# Tuning a minibinder against a Mit1 domain protein

The target is a Mit1 C-terminal Zn finger 2 domain-containing protein from Mycosphaerellales, possibly just one domain of it, and the binder is a 93-residue minibinder. All structures and binding effects here are computed, not measured, and may be mistaken.

Target sequence: MDRIYCAKKSLVTDSFLILQVRAMLEALKHSNEPEHLVAEAKRYLRALKGNLVQLKKKKEEKERAMREAEAQAAFQYARNPIWQV

Starting design: MSKKILNLIIDTFQFIGDNGPDADKDKVNKILEELEEALSKGGYSILLPIMKVILYTATGDKEEALRVVREMSKDPKYRKAAEVLRKLVEIPL

The binder rests on the target through helices 1, 3 and 5. From helix 1, Leu6 and Ile10 meet target Tyr44, while Phe13 sits among target Val21, Met24, Leu45 and Leu48. Helix 3 brings Ile50, Met51 and Ile54 onto target Met24, and helix 5 runs along the target from Leu19 to His30. The binder has its own Tyr44, in a loop against target Leu37.

## Trial 1: Leu47→Ser

With Leu47→Ser, predicted affinity drops sharply. Leu47, in binder helix 3, only grazes target Met24, Leu28 and Glu33, yet the serine variant has no reliable pose. A small polar side chain may leave this largely greasy corner underfilled.

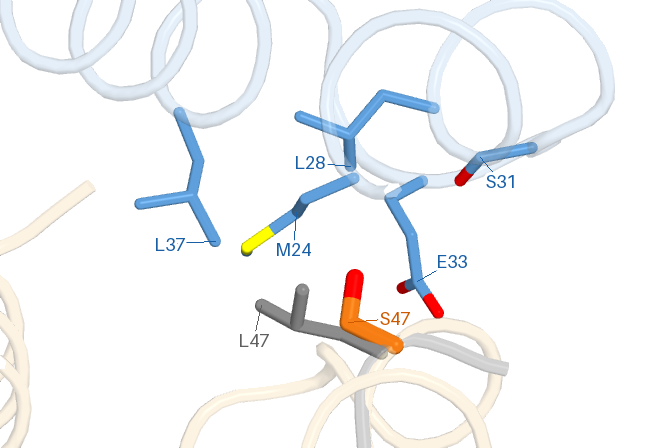
Leu47→Ser on the earlier pose near target Met24, Leu28 and Glu33, with the old side chain gray, the new one orange and target residues blue. In every panel, a dashed line is a polar contact in that particular model; the discussion ignores those that don't recur across predictions.

## Trial 2: Asn19→Ser

Asn19→Ser is predicted to preserve affinity. In helix 1, asparagine has no lasting target contact and serine merely brushes target Lys9, so little seems at stake. The working design keeps asparagine.

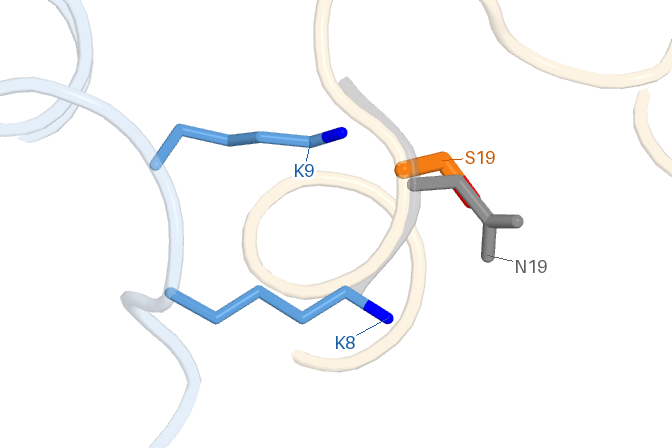
Asn19→Ser near target Lys8 and Lys9.

## Trial 3: Gln14→Trp

Gln14→Trp disfavors predicted binding. The helix 1 glutamine lightly touches target Tyr5, and with tryptophan the complex cannot be placed with confidence. The bulky ring may crowd the target's N-terminal stretch.

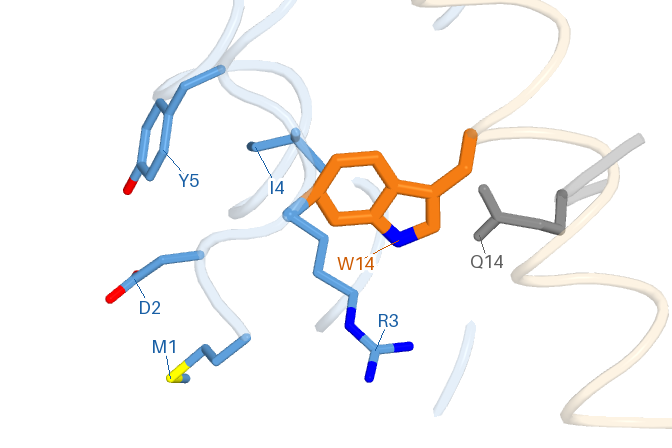
Gln14→Trp beside target Met1 through Tyr5.

## Trial 4: Ser40→Thr

The computed outcome for Ser40→Thr is a gain over the working design. Neither side chain holds a target contact from this spot in helix 2. Binder Met1 newly packs against target Glu40, so the effect is probably indirect. Thr40 joins the working design.

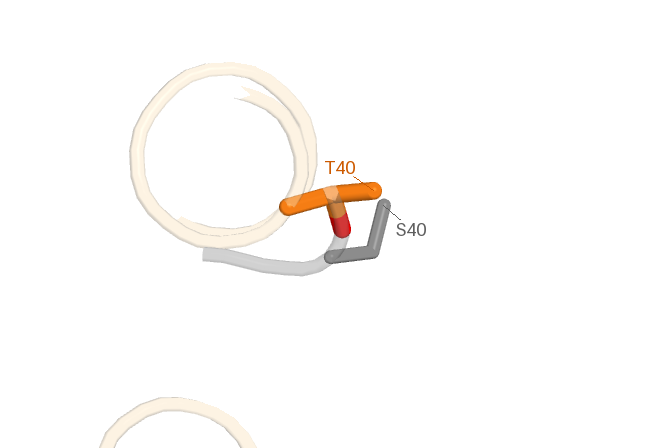
Ser40→Thr, with no target residue close enough to draw.

## Trial 5: Ile16→Met

Ile16→Met appears to impair modelled binding. Both side chains reach target Leu17 from helix 1. Binder Ile54 and Leu88 pick up contacts, but Phe13 loses target Leu45. Flexible methionine may brace this patch less well than branched isoleucine.

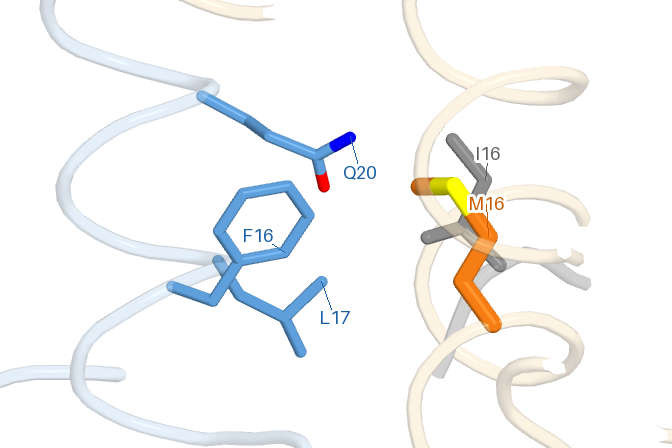
Ile16→Met near target Phe16, Leu17 and Gln20.

## Trial 6: Ile9→Val + Gln14→Met + Asp18→Glu + Gly20→Ser

With these substitutions, affinity is expected to fall steeply, and no dependable pose emerges. In the working design, Ile9 lies on target Tyr44, and Gln14 packs against target Tyr5 and Cys6, hydrogen bonding to the Cys6 backbone. Asp18 and Gly20 only skim the target. Losing glutamine's amide could matter, but the substitutions cannot be separated.

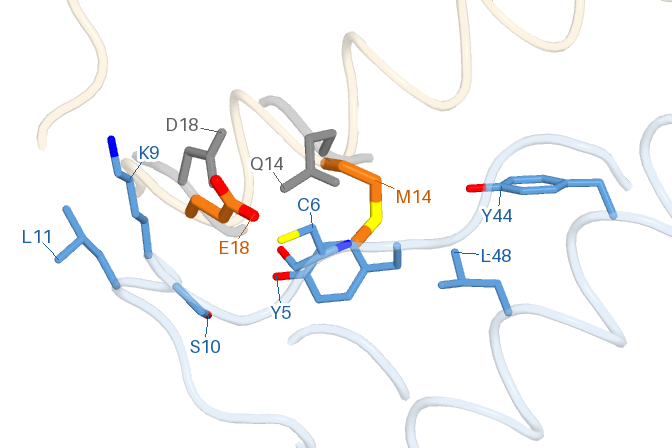
Gln14→Met and Asp18→Glu on the earlier pose, near target Tyr5, Cys6, Lys9 and Leu11.

## Trial 7: Phe13→Tyr

Phe13→Tyr is predicted to be strongly affinity-lowering. Phenylalanine nestles among target Val21, Met24, Leu45 and Leu48, while tyrosine yields no trustworthy pose. This hydrophobic pocket probably offers the added hydroxyl neither room nor a partner.

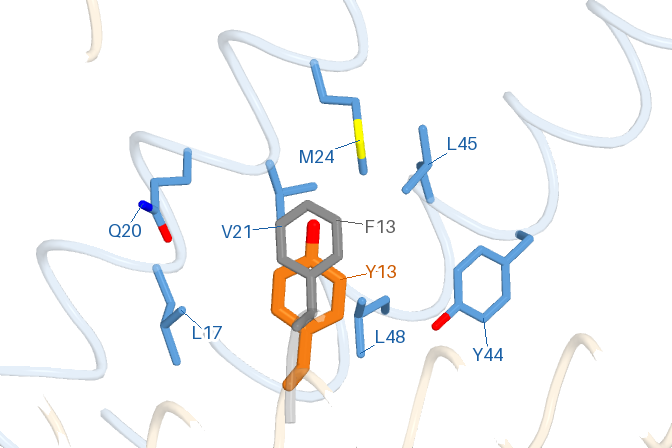
Phe13→Tyr among target Val21, Met24, Leu45 and Leu48.

## Trial 8: Leu6→Asn + Asp11→Pro + Gly17→Thr + Ala81→Ile

This combination heavily disfavors predicted binding and leaves the pose uncertain. Binder Leu6 originally packs on target Tyr44 and Ala81 on target Ala27. Asp11 forms a salt bridge with target Arg3, and Gly17 a backbone hydrogen bond with target Leu11. Proline inside helix 1 is one suspect, though any of the substitutions could contribute.

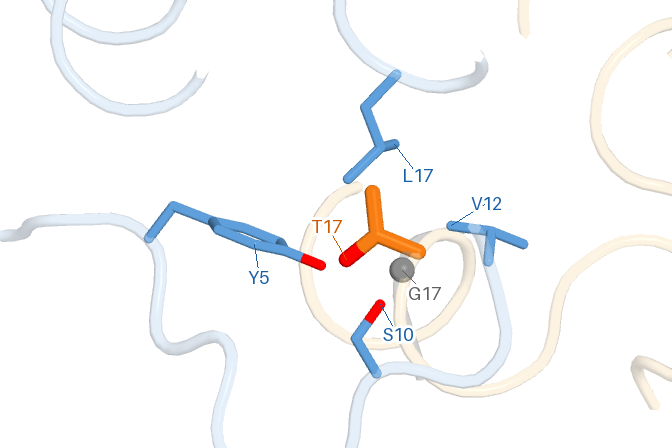
Gly17→Thr on the earlier pose, near target Tyr5, Ser10, Val12 and Leu17.

## Trial 9: Met1→Phe

For Met1→Phe, the computed outcome is a large loss. Methionine, at the binder's tip, lies against target Glu40 and Ala41, whereas phenylalanine keeps only Glu40. Binder Ile10 and Gln14 also let go of the target's N-terminal stretch, suggesting that the rigid ring disturbs how helix 1 sits.

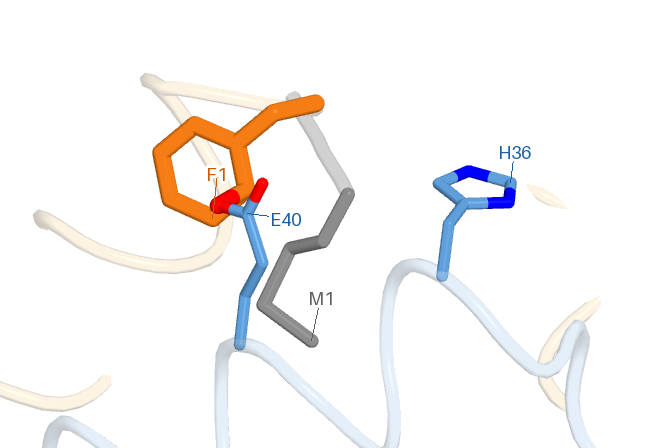
Met1→Phe near target His36 and Glu40, with the old binder laid onto the new pose.

## Trial 10: Asp18→Phe

Asp18→Phe appears to impair modelled binding severely. The helix 1 aspartate just reaches target Cys6, Lys9 and Leu11, and the variant finds no convincing pose. A large aromatic group may fit poorly at this partly polar edge.

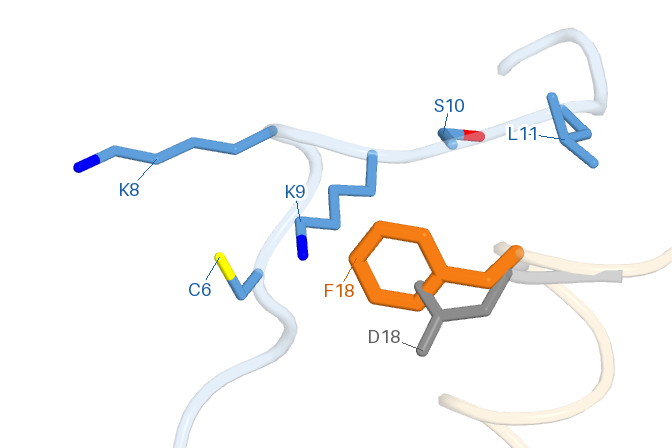
Asp18→Phe on the earlier pose, near target Cys6, Lys9 and Leu11.

## Trial 11: Ile9→Phe + Gly17→Val + Tyr44→His + Ala58→Ser

With this set, predicted affinity decreases. The pose shifts, and binder Phe9 reaches beyond target Tyr44 to Leu45 and Leu48. Val17 trades glycine's backbone bond to target Leu11 for packing on Leu17 and Lys59. Binder residue 44 moves from target Leu37 to Glu40, and Ser58 swaps packing on target Phe16 for a hydrogen bond to Gln20. The new contacts apparently fail to compensate, and no single cause stands out.

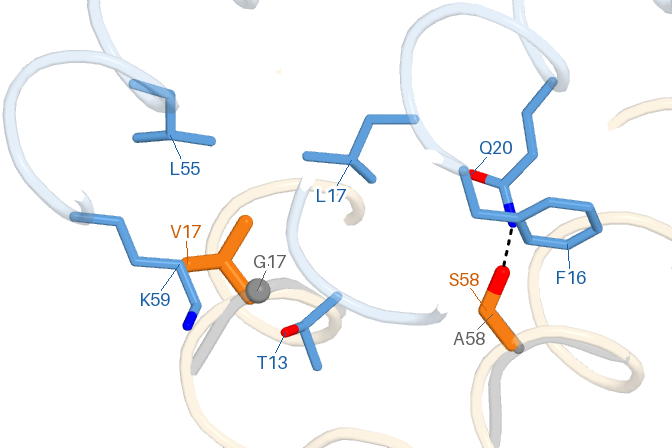
Gly17→Val and Ala58→Ser near target Phe16, Leu17, Gln20 and Lys59, with the old binder laid onto the new pose.

## Trial 12: Leu6→Ile + Asn7→Arg + Gln14→Arg + Ile46→Val

This variant is predicted to be strongly affinity-lowering, with no reliable pose. In helix 1, it alters the residues that meet target Tyr44, Arg3, Tyr5 and Cys6. In helix 3, it shortens Ile46, which lies against target Ser31 and Glu33. New arginines near target Arg3 might be repelled, but no substitution is isolated.

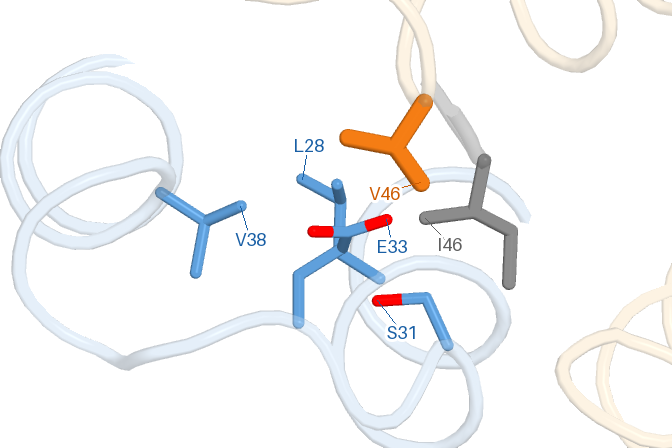
Ile46→Val near target Leu28, Ser31, Glu33 and Val38.

## Trial 13: Thr12→Ala

Thr12→Ala greatly disfavors predicted binding. Neither residue has a steady target contact, so local packing does not explain it. Binder Ile10 loses target Tyr44 and Phe13 loses Leu45, hinting that threonine helps position helix 1.

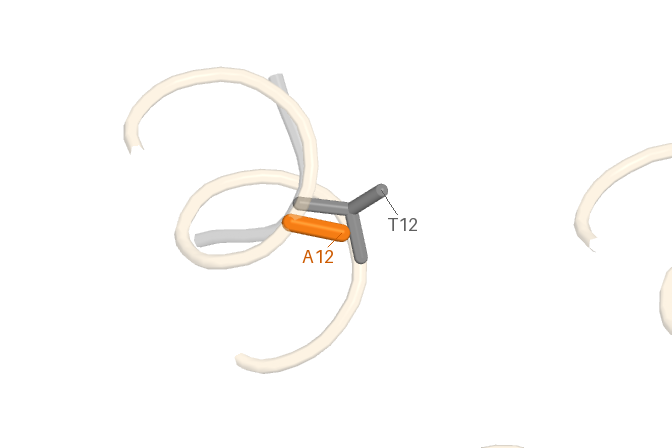
Thr12→Ala, with the old binder laid onto the new pose and no target residue close enough to draw.

## Trial 14: Tyr44→Arg

The computed outcome for binder Tyr44→Arg is a large loss. Tyrosine packs against target Leu37, but arginine holds no contact. The pose shifts, and binder Met1, Ile10 and Phe13 each shed a contact. A flexible, charged chain seems a poor stand-in for the ring.

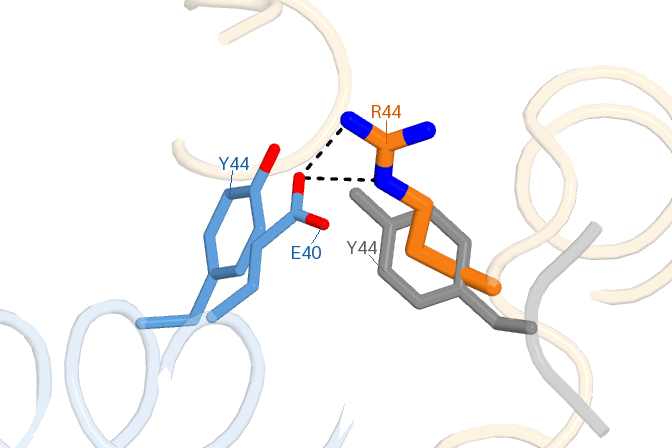
Binder Tyr44→Arg near target Glu40 and Tyr44, with the old binder laid onto the new pose.

## Trial 15: Asp18→Arg + Ile54→Leu + Leu88→Val + Leu93→Glu

Together, these appear to have little effect on modelled binding. In a shifted pose, binder Leu54 leaves target Met24 for Val12 and Phe16, keeping Gln20. Val88 trades target Gln20 and Ala23 for Phe16, keeping Leu19. Arg18 holds no contact, and Glu93 gives up target Phe16. Gains and losses may cancel, and nothing is carried forward.

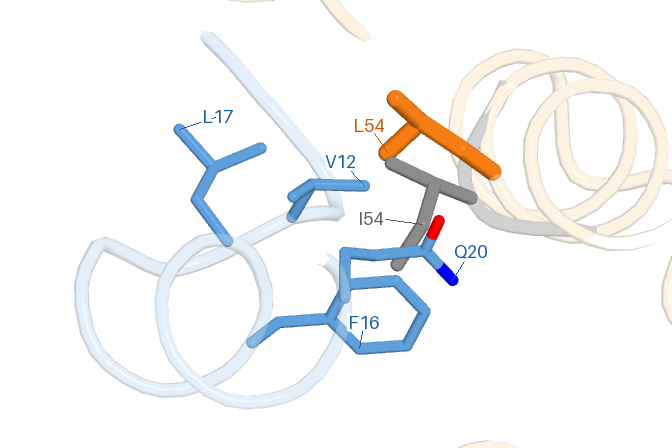
Ile54→Leu near target Val12, Phe16 and Gln20, with the old binder laid onto the new pose.

## Trial 16: Ser45→Ala

With Ser45→Ala, affinity is expected to decrease. This helix 3 serine hydrogen bonds to target Glu33, while alanine makes no lasting contact, and binder Met1 also loses target Glu40. The missing hydroxyl is the likeliest explanation.

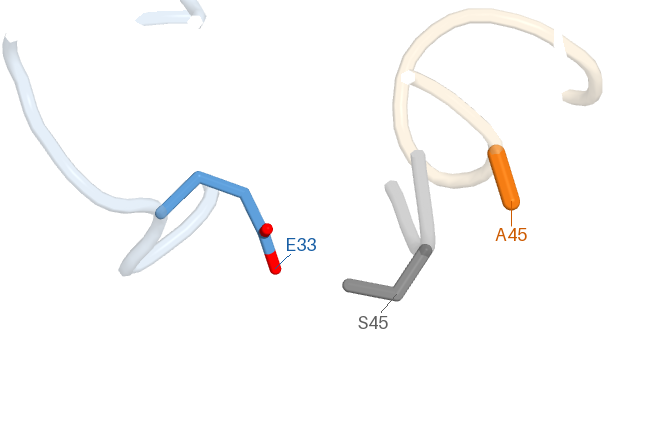
Ser45→Ala beside target Glu33.

## Trial 17: Asp18→Glu + Ile54→Ala + Ser73→Ala + Leu93→Gln

This variant is predicted to be strongly affinity-enhancing. Binder Ala54 keeps target Met24 and replaces packing on Gln20 with a backbone hydrogen bond. Gln93 lies on target Phe16 as leucine did, while Glu18 and Ala73 hold no target contact.

The pose shifts, moving binder Met1 onto target Arg43 and Tyr44 and letting the Ser2 backbone hydrogen bond to that tyrosine. A smaller residue 54 may let the helices settle differently, but the credit belongs to the set, which enters the working design whole.

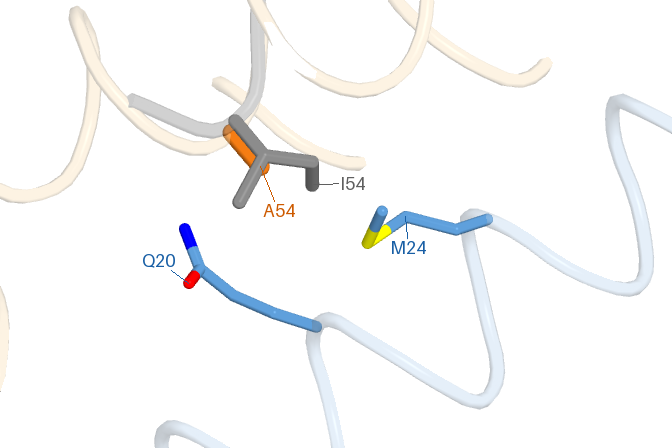
Ile54→Ala near target Gln20 and Met24, with the old binder laid onto the new pose.

## Trial 18: Tyr44→Leu

Binder Tyr44→Leu strongly disfavors predicted binding. The tyrosine now spans target Leu37, Glu40, Ala41 and Tyr44 and hydrogen bonds to Glu40, whereas leucine keeps only Ala41. The pose shifts, and binder Met1, Ser2 and Ile5 lose contacts. Hydrophobicity alone seems unable to replace the ring and its hydroxyl.

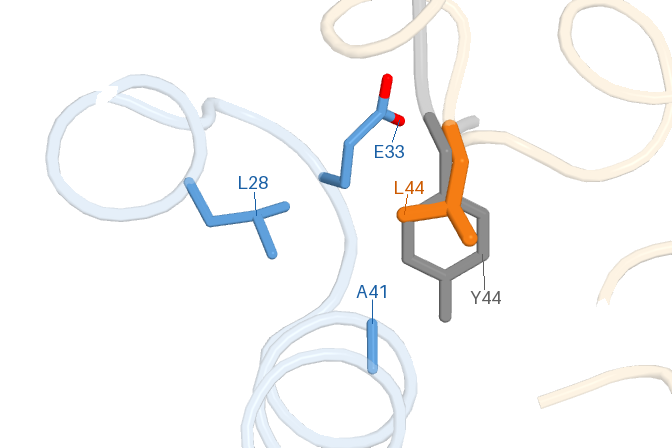
Binder Tyr44→Leu near target Leu28, Glu33 and Ala41, with the old binder laid onto the new pose.

## What this target wants

The best design comes from trial 17 and carries Asp18→Glu + Ser40→Thr + Ile54→Ala + Ser73→Ala + Leu93→Gln. It is predicted to bind far better than the start, with a confidently modelled interface.

Final design: MSKKILNLIIDTFQFIGENGPDADKDKVNKILEELEEALTKGGYSILLPIMKVALYTATGDKEEALRVVREMAKDPKYRKAAEVLRKLVEIPQ

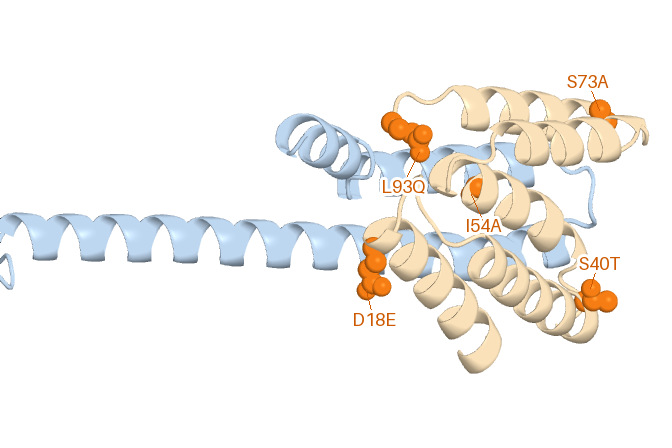
The final complex, with the target pale blue, the binder pale orange and side chains that differ from the start as orange spheres.

The predictions favor a hydrophobic center, with binder Phe13 against target Leu17, Val21, Met24, Leu48 and Leu52, supported by Ile16, Leu47, Ile50 and Met51. Binder Ile5, Leu6 and Ile9 cover target Tyr44, while Ala81, Val84, Leu85 and Leu88 line the target helix around Ala23 and Ala27.

At the rim, they favor tyrosine at binder position 44, bonded to target Glu40, and serine over alanine at 45. In the final model, binder Lys77 and Tyr78 supply polar partners for target Glu33. Methionine at binder position 1 and threonine at 12 and 40 are worth keeping, as is alanine at 54 together with its companion substitutions.

The predictions argue against adding a hydroxyl at binder position 13, putting serine at 47 or methionine at 16, placing bulky aromatics at 1, 14 or 18, and replacing the binder's Tyr44 with arginine or leucine.